Client: The target is venom allergen 4 from Solenopsis geminata: VDIKELKIMNRILEKCIRTVPKGENDPINPLKNVNVLYCAFSKRGIFTPKGVNTKQYINYCEKTIINPADIKQCKKLISKCIKKVYDRPGPIIERSKNLLSCVLKKGVLELTVYGKKK
The starting antibody Fv is: VH: QVQLQQSGPRLVRPSQTLSLTCAISGDSISSKNVAWSWIRQSPSRGLEWLGRTYVSGTWQNDYAVSVKSRITVNPDTSRNQFTLQLNSVTPEDTALYYCARDRYSESSGYVIYFDYWGQGTLVTVSS VL: QSALTQPASVSGSPGQSITISCTGTSSDILLDGSENWYQQHPDKAPKVLLYEVSKRPSGVSSRFSGSKSGNTASLTISGLQAEDQADYHCSSVTIIGEQVFGGGTKLTVL

The predicted pose of the binder on its target:
């Protein structure tokens, strides 16, 4: 885990939560909202108009996860979602949001400090 | 007018499961744009939100990180009620337990406040 | 410890105005503008007074008002009355959708 990066990301997340509206079918936890996550990773430069920096995204597991085994699992799950969903043809924004949706469905958020008791 | 009526045992032994029920009148547990929460209050910890259940597409649950490994909140649509189950209790779980309705912000859609509360149930965890 | 800090007690005389503060700690990830205030009389459930800093639900007296400056939200009660004697709790929402509460403030009306 990287405390400095967490502080930066938390500030970005707070801004994205305030600017991205919650739809009727969106979950109450803002970190489960694909559009909030897309906003945050875009502001952090991992998601760009040219596409997702997949190496940087996979390595972001190290920034938000304490347990080394969970870091490995996070990287594995994100890599699977990249192959399954992101590498398919289509508009970059839609592919990027489908990647985030896949990652959420595989429970990656629960591996992070946002989903675990210390 | 929305009313929340609580029921359940008031004494629970350590290591057992605390179970409480909240019956809803004047609203439906399946109503959109609300959620149904459990909150507890103790002298040492004050008010603590524990978890919620709600419909957002499908049934959803959110749990406080501090109790996530031990808590379950279940809706019962046929009885228009929801339950709290808290496993493996210790004396630190002794508190006044409330159910409440979460009301959402129309503009932001985030849970913003608890507008209706049950009457409270004092649960003591003791040998 | 509570993620929101309130004074343990405040007091005032009938007719006066009083203010109760609620300050977020530097370690919390709280959504700006999500602060709420609850009134709790002895042996009763809390009742919402204000939400989203300053919004007042239908049926709550205009004597209750709210503001925020920096990390500190404030509840002001004007024209203090005996029945205002109660505990007052602030709350806020985290970036993961958890509600957090302050430690509460006991208001005594002298």
């Amino acid at each position: 885990v990287d405390i400095k990066e967490l502080k930066i990301m938390n500030r970005i997340l707070e801004k994205c939560i305030r600017t991205v509206p919650k739809g009727e079918n969106d979950p109450i936890n803002p970190l489960k909202n694909v559009n909030v996550l897309y906003c945050a990773f875009s502001k952090r430069g991992i998601f760009t108009p040219k596409g997702v920096n997949t190496k940087q995204y996979i390595n972001y597991c190290e920034k938000t996860i304490i347990n080394p085994a969970d870091i490995k699992q996070c990287k594995k799950l994100i890599s699977k979602c990249i192959k399954k969903v992101y590498d398919r043809p289509g508009p970059i924004i839609e592919r990027s949001k489908n990647l985030l949706s896949c990652v959420l469905k595989k429970g990656v958020l629960e591996l992070t400090v946002y989903g675990k008791k210390k | 007018q929305v009313q929340l009526q609580q029921s359940g045992p008031r004494l629970v032994r350590p290591s057992q499961t605390l179970s409480l029920t909240c019956a809803i009148s004047g609203d439906s547990i399946s109503s959109k744009n609300v959620a149904w929460s459990w909150i507890r209050q103790s002298p040492s910890r004050g008010l603590e939100w524990l978890g919620r259940t709600y419909v957002s597409g499908t049934w959803q649950n959110d749990y406080a990180v501090s109790v996530k490994s031990r808590i379950t909140v279940n809706p019962d649509t046929s009885r228009n009620q929801f339950t709290l189950q808290l496993n493996s209790v210790t004396p630190e779980d002794t508190a006044l337990y409330y159910c409440a309705r979460d009301r959402y912000s129309e503009s932001s859609g985030y849970v913003i406040y608890f507008d209706y509360w049950g009457q409270g149930t004092l649960v003591t965890v003791s040998s | 410890q509570s993620a929101l800090t309130q004074p343990a007690s405040v007091s005032g005389s009938p007719g006066q105005s009083i203010t109760i503060s609620c300050t977020g700690t530097s370690s919390d990830i709280l959504l700006d503008g999500s602060e709420n205030w609850y009134q709790q009389h002895p042996d009763k459930a809390p009742k919402v007074l204000l939400y989203e800093v300053s919004k007042r639900p239908s049926g709550v007296s205009s004597r209750f008002s709210g503001s925020k400056s920096g990390n500190t939200a404030s509840l002001t009660i004007s024209g203090l009355q005996a029945e205002d004697q109660a505990d007052y709790h602030c709350s806020s929402v985290t970036i993961i959708g958890e509600q957090v509460f302050g430690g509460g403030t006991k208001l005594t009306v002298l």

Consultant: None of these binders has been made or tested, so the structures and binding effects are all predictions.

Client: Numbering sequentially along each chain, the first design swaps G to K at position 109 of the heavy chain (HC), plus L to H at position 31 and I to F at position 95 of the light chain (LC). HC G109 grazes target K22, LC L31 rests on target I17, and LC I95 lies against target N10, L13 and I17. Do these swaps improve binding, or are they a liability?

Consultant: They are a severe predicted liability. No reliable binding pose emerges, so contacts cannot show which swap is responsible.

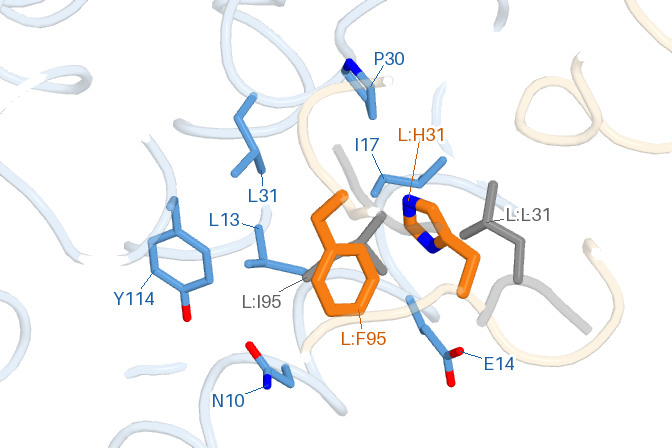
LC I to F at position 95 and L to H at position 31 near target N10, L13 and I17, with old side chains gray, new ones orange and target residues blue. In every panel, a dashed line is a polar contact in that particular model; the text goes by what most predictions agree on, which may be fewer bonds.

Client: How is the thermodynamic favourability of binding affected by L to F at LC position 31 alone, where leucine meets target I17?

Consultant: It is predicted to drop sharply, again without a dependable pose. Both side chains are hydrophobic, so the ring's size or shape probably suits this helix surface poorly.

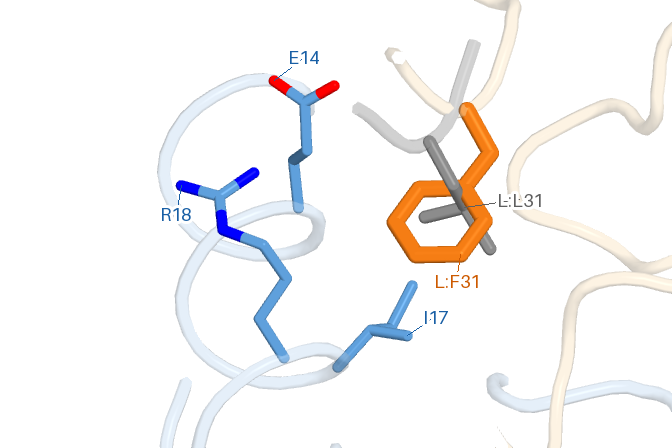
LC L to F at position 31, beside target E14, I17 and R18.

Client: Next come D to A at HC position 102, D to S at LC position 32 and I to M at LC position 96. HC D102 has no lasting target contact. LC D32 forms a backbone hydrogen bond with target E14 and a salt bridge with R18, while LC I96 touches target L31 and Y114. The binding consequence?

Consultant: Improvement, as modelled, making this the parent sequence for further swaps. HC A102 remains out of contact, and LC S32 keeps the hydrogen bond without the bridge. LC M96 keeps both neighbours and adds a backbone hydrogen bond to target N29, while HC I112 now meets target I28. Flexible methionine may fit more easily, but no swap earns individual credit.

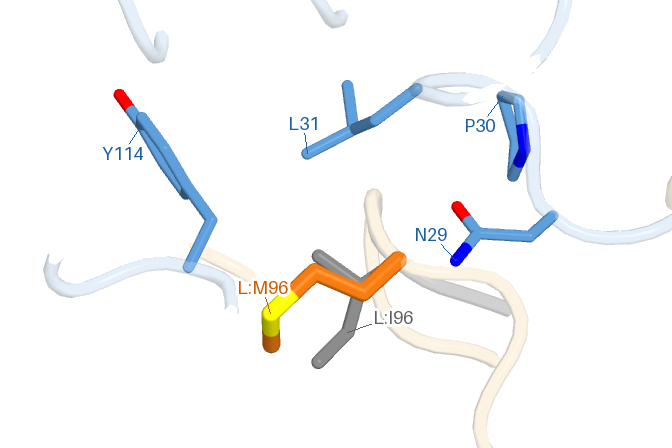
LC I to M at position 96, with target N29, L31 and Y114.

Client: What about Y to W at both HC positions 54 and 110? HC Y54 lies against target I28 and hydrogen-bonds to its backbone. HC Y110 contacts target I17, K22, I28 and P30 and hydrogen-bonds to N33. Improvement or liability?

Consultant: A large predicted liability, with no trustworthy pose. Tryptophan may be too bulky at one or both sites.

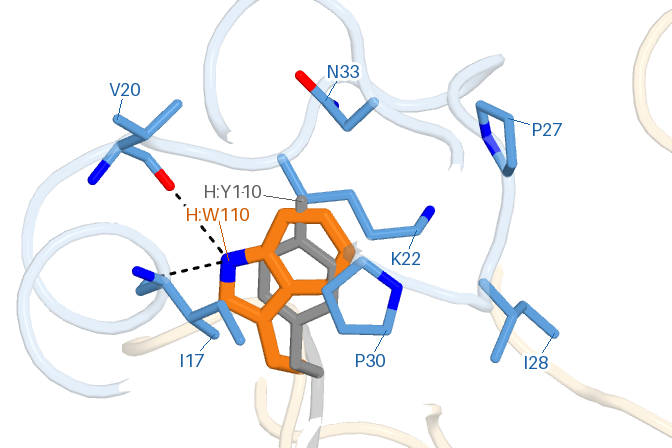
HC Y to W at position 110, among target I17, K22, I28, P30 and N33.

Client: Take Y to G at HC position 110, removing that same ring, with D to E at LC position 28 and M to L at LC position 96. LC D28 brushes target K7 and N10, and LC M96 engages target N29, L31 and Y114. How does favourability respond?

Consultant: It goes down steeply in the prediction, and the antibody cannot be placed with confidence. Glycine may cost packing and loosen the loop, though the other swaps could contribute.

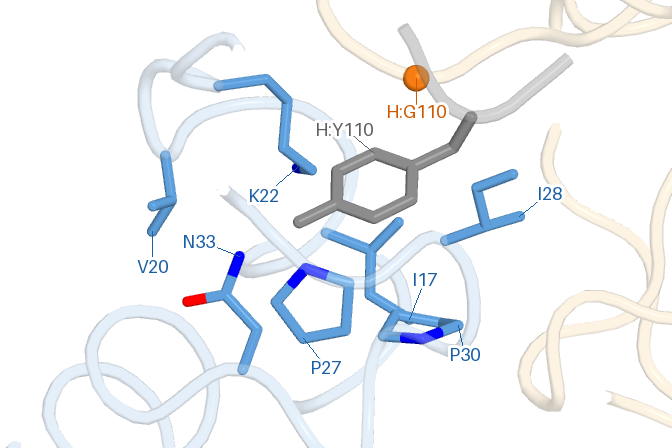
HC Y to G at position 110, near target I17, I28 and P30.

Client: Consider S to Y at HC position 56, I to Q at HC position 112 and M to L at LC position 96. HC S56 touches target N25 and hydrogen-bonds to the backbone of N25 and D26. HC I112 meets target I28, and LC M96 sits as before. A verdict on the effect?

Consultant: Decline, predicted to be large. HC Y56 spreads over target N25, D26 and P27, HC Q112 hardly reaches target I28, and LC L96 keeps its packing but loses the bond to target N29. HC Y54 also loses its hydrogen bond to target I28, and HC D62 its salt bridge to target K32, suggesting that the antibody shifts.

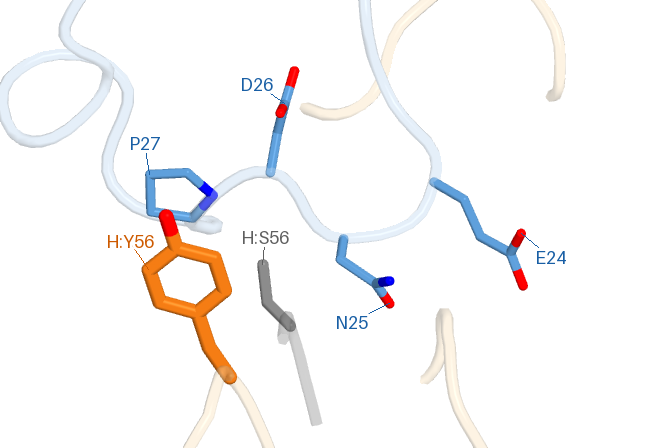
HC S to Y at position 56, beside target N25, D26 and P27.

Client: Do V to Y at HC position 55 and I to Y at HC position 112 help or hinder? The valine makes no consistent target contact, and the isoleucine leans on target I28.

Consultant: They improve predicted binding, and this becomes the parent sequence. Neither tyrosine holds a target contact. HC N61 gains a backbone hydrogen bond to target K32, while HC S56 loses its bonds to target N25 and D26. The benefit may be indirect, through loop shape.

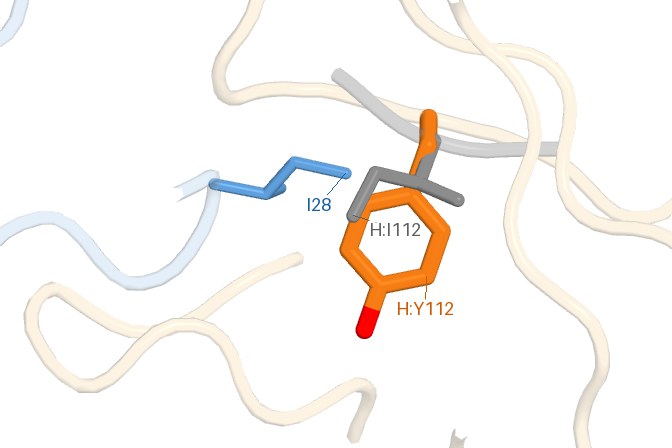
HC I to Y at position 112, with target I28.

Client: How is favourability affected by E to P at HC position 106, where glutamate has no stable target contact?

Consultant: It is computed to rise slightly, so the swap joins the parent sequence. Proline also stays off the target, though HC V65 picks up target G115. Proline restricts the backbone and may steady the third HC binding loop.

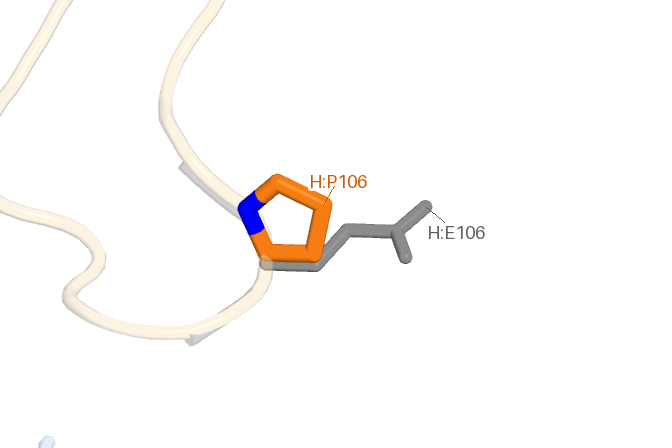
HC E to P at position 106, with no target residue close enough to show.

Client: And a verdict on D to L at LC position 28, where aspartate skims target K7, N10 and R11?

Consultant: Decline, by prediction. Leucine finds no lasting contact, LC I95 loses target N10, and HC K32 loses its salt bridge to target E24. Some contacts form elsewhere, but an acid probably suits this positively charged neighbourhood better.

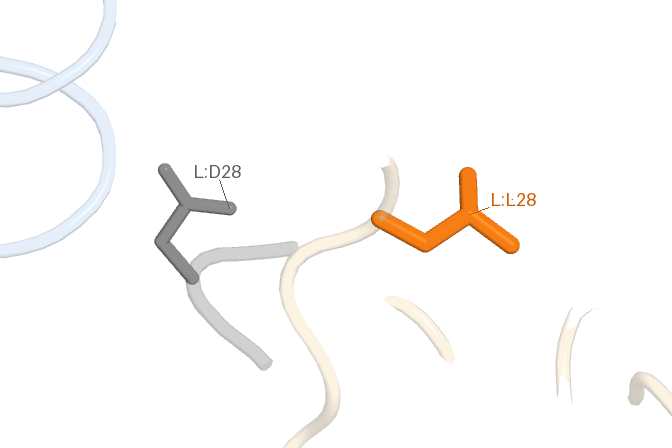
LC D to L at position 28, with the old binder overlaid on the new pose and no target residue near enough to draw.

Client: Is I to V at LC position 95 an improvement or a liability? In the parent sequence, isoleucine covers target N10, L13, E14 and I17.

Consultant: A predicted liability. Valine retains target L13, E14 and I17 but misses N10. Isoleucine's extra carbon likely helps it span this face of the helix.

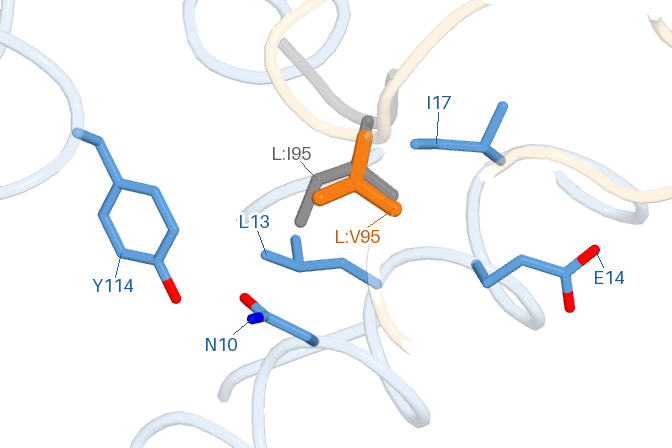
LC I to V at position 95, against target N10, L13, E14 and I17.

Client: What happens to favourability with L to Y at LC position 30 and L to K at LC position 31? LC L30 only grazes target E14, while LC L31 presses against target E14 and I17.

Consultant: It is expected to fall a long way. LC Y30 stays marginal, and LC K31 keeps target I17 but forms no salt bridge with E14. HC N61 also loses its bond to target K32. Burying an unpaired charge could be costly, although lysine's effect isn't isolated.

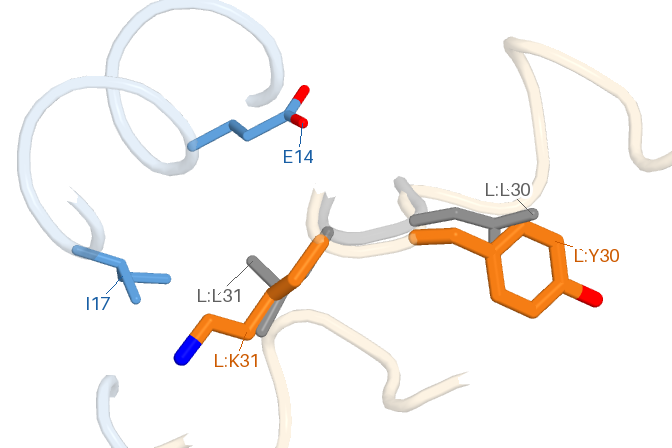
LC L to K at position 31 and L to Y at position 30, near target E14 and I17.

Client: Now combine Y to A at HC position 110, I to Y at LC position 95 and M to E at LC position 96. HC Y110 spans target I17 and the loop around I28, LC I95 lines the target helix from N10 to I17, and LC M96 touches target L31 and Y114. In a word?

Consultant: Decline, and a steep one in the prediction. No credible pose remains. Removing a ring, adding bulk and introducing charge could each disturb this largely hydrophobic packing.

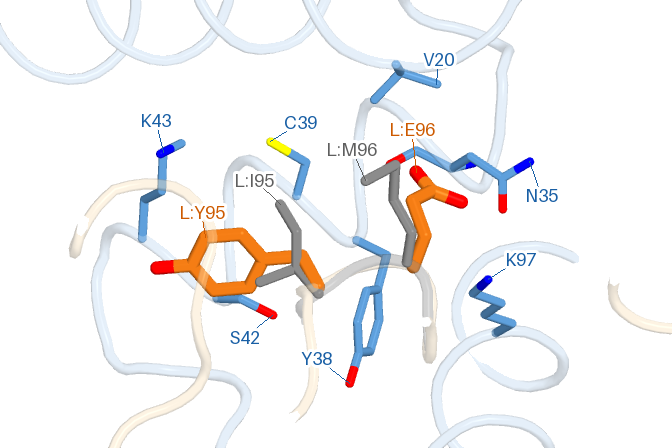
LC I to Y at position 95 and M to E at position 96, with the old binder overlaid on the new pose and target residues including N35, Y38 and S42.

Client: Does reverting Y to V at HC position 55 and S to D at LC position 32 help or hurt? HC Y55 has no steady partner on the target, and LC S32 makes a backbone hydrogen bond to target E14.

Consultant: Neither; predicted binding is about the same, and the parent sequence stays. HC V55 remains out of contact, and LC D32 keeps that bond, which plausibly depends little on the side chain. Hydrogen bonds gained by HC S56 and G57 may offset the one lost by HC N61.

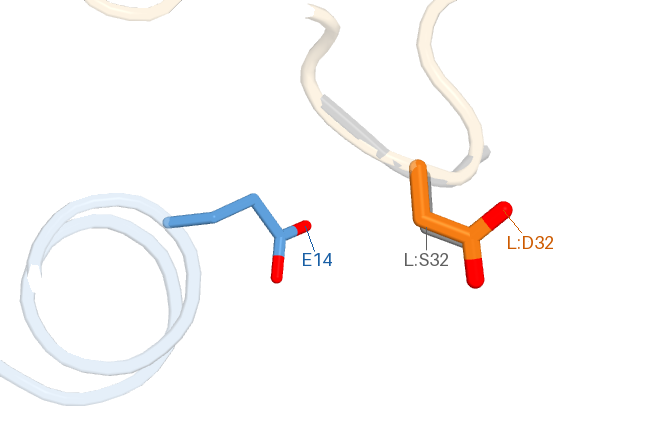
LC S to D at position 32, beside target E14.

Client: How does favourability change with S to Y at HC position 56 by itself? Serine currently rests against target N25.

Consultant: It is predicted to go down sharply. Tyrosine covers target N25, D26 and P27 and hydrogen-bonds to the N25 backbone. However, HC Y54 loses its bond to target I28, and HC N61 and D62 lose their links to target K32. The ring seems to gain local contact by displacing its neighbours.

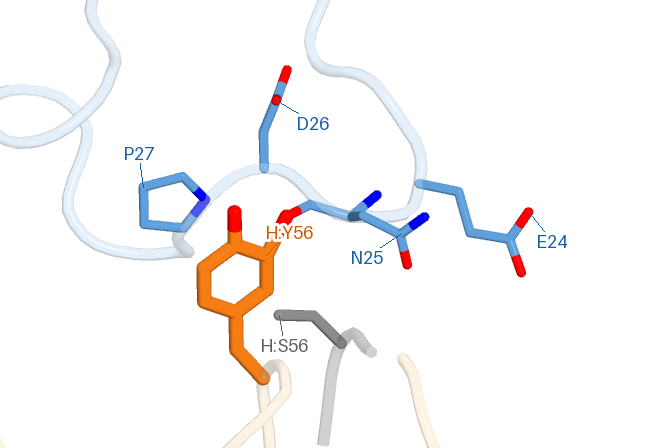
HC S to Y at position 56, with target E24 through P27.

Client: Give me a verdict on Y to D at HC position 54, Y to M at HC position 104 and Y to V at HC position 110. All these tyrosines touch target I28. HC Y54 also bonds to its backbone, and HC Y110 reaches target I17, K22, P30 and N33.

Consultant: None, or nearly none, is the predicted consequence, so the parent sequence stands. HC D54 preserves the hydrogen bond and packing, HC M104 contacts target K22 and I28, and HC V110 keeps only target I17. Methionine may cover some of what valine gives up. In this combination, the rings appear dispensable.

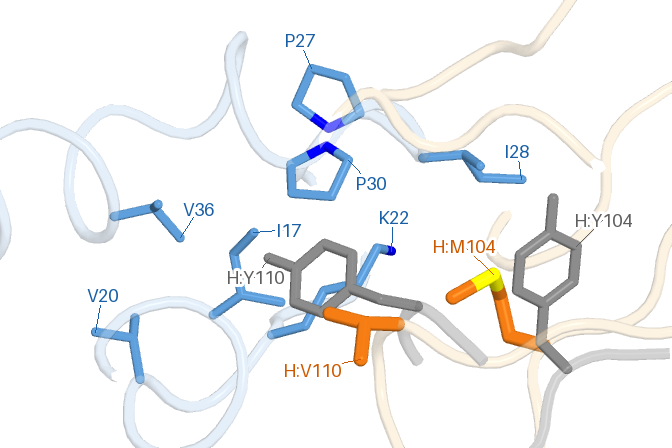
HC Y to V at position 110 and Y to M at position 104, near target I17, K22 and I28.

Client: Are Y to W at HC position 104, S to W at LC position 32 and M to Y at LC position 96 a gain or a liability? The old residues respectively touch target I28, bond to target E14, and rest on target L31 and Y114.

Consultant: A liability, as modelled. Both tryptophans preserve the old contacts, but LC Y96 keeps only target Y114, and HC N61 loses its bond to target K32. Losing target L31 may matter, since a rigid ring adapts less readily than methionine, but the blame could be shared.

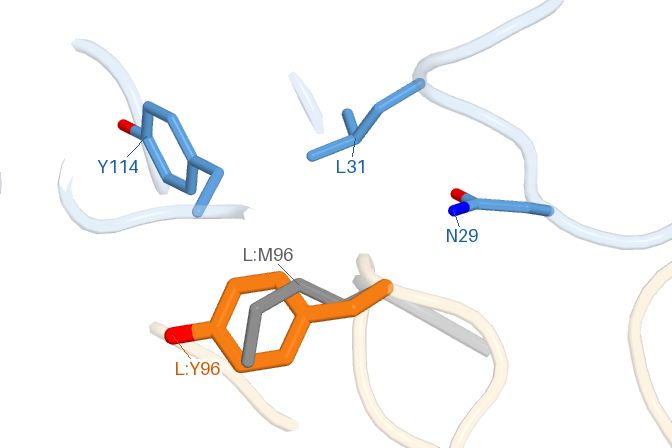
LC M to Y at position 96, with target N29, L31 and Y114.

Client: How is favourability affected by G to D at HC position 109, D to W at LC position 28 and L to Q at LC position 31? HC G109 brushes target K22 and I28, LC D28 skims target K7, N10 and R11, and LC L31 sits on target E14 and I17.

Consultant: It falls heavily in the prediction. HC D109 grazes target I17 and R18, LC W28 meets target K118, and LC Q31 scarcely reaches leucine's former partners. The changed contacts suggest a repositioned antibody, with no single swap clearly responsible.

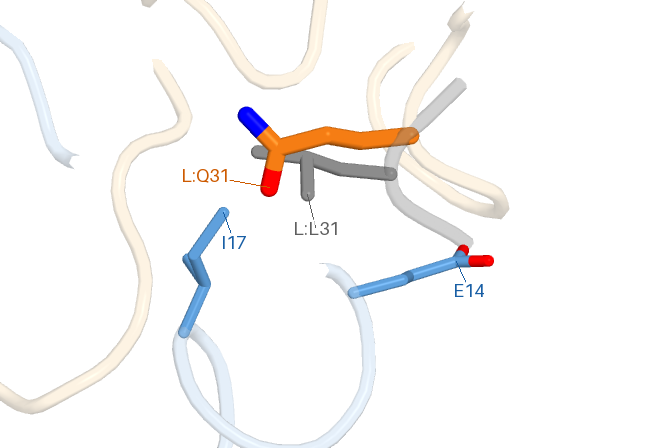
LC L to Q at position 31, beside target E14 and I17.

Client: Which design comes out best overall?

Consultant: The current parent sequence, predicted to bind far better than the start, with a confidently modelled interface. Its HC carries V to Y at position 55, D to A at position 102, E to P at position 106 and I to Y at position 112. Its LC carries D to S at position 32 and I to M at position 96.

Its sequence is: VH: QVQLQQSGPRLVRPSQTLSLTCAISGDSISSKNVAWSWIRQSPSRGLEWLGRTYYSGTWQNDYAVSVKSRITVNPDTSRNQFTLQLNSVTPEDTALYYCARARYSPSSGYVYYFDYWGQGTLVTVSS VL: QSALTQPASVSGSPGQSITISCTGTSSDILLSGSENWYQQHPDKAPKVLLYEVSKRPSGVSSRFSGSKSGNTASLTISGLQAEDQADYHCSSVTIMGEQVFGGGTKLTVL

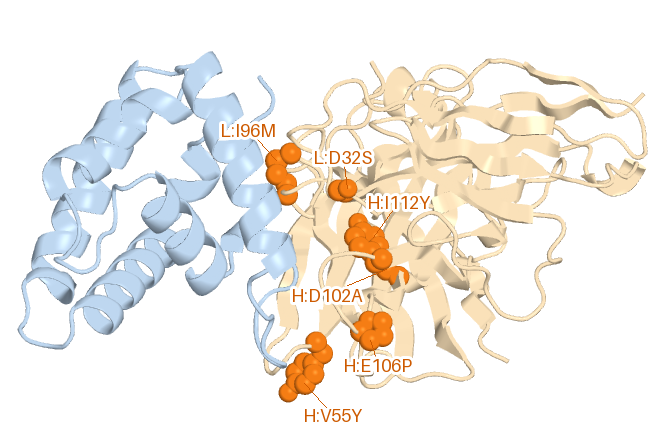
The whole final complex, with the target pale blue, the binder pale orange and side chains that differ from the start as orange spheres.

Client: So what does this target want from a binder?

Consultant: The predictions favour nonaromatic hydrophobic side chains on the LC: L31 and I95 against the target helix around E14 and I17, and M96 against target L31 and Y114. Aspartate is preferred to leucine at LC position 28, while LC position 32 appears to accept serine or aspartate.

On the HC, they favour enclosing target I28 with R52, Y54, Y104 and Y110, though those tyrosines can jointly give way to aspartate, methionine and valine. They also favour a hydrogen bond from HC position 54 to the target I28 backbone, a small residue at HC position 56 and, slightly, proline at HC position 106. Around this core, HC N61 and D62 hold target K32, HC K32 and K68 pair with target E24 and E110, and HC V65 meets the target's tail.

They argue most directly against phenylalanine at LC position 31, tyrosine at HC position 56 and valine at LC position 95. Combinations that put polar residues at LC position 31, rings at LC position 95, or glycine, alanine or tryptophan at HC position 110 are also predicted to fare poorly.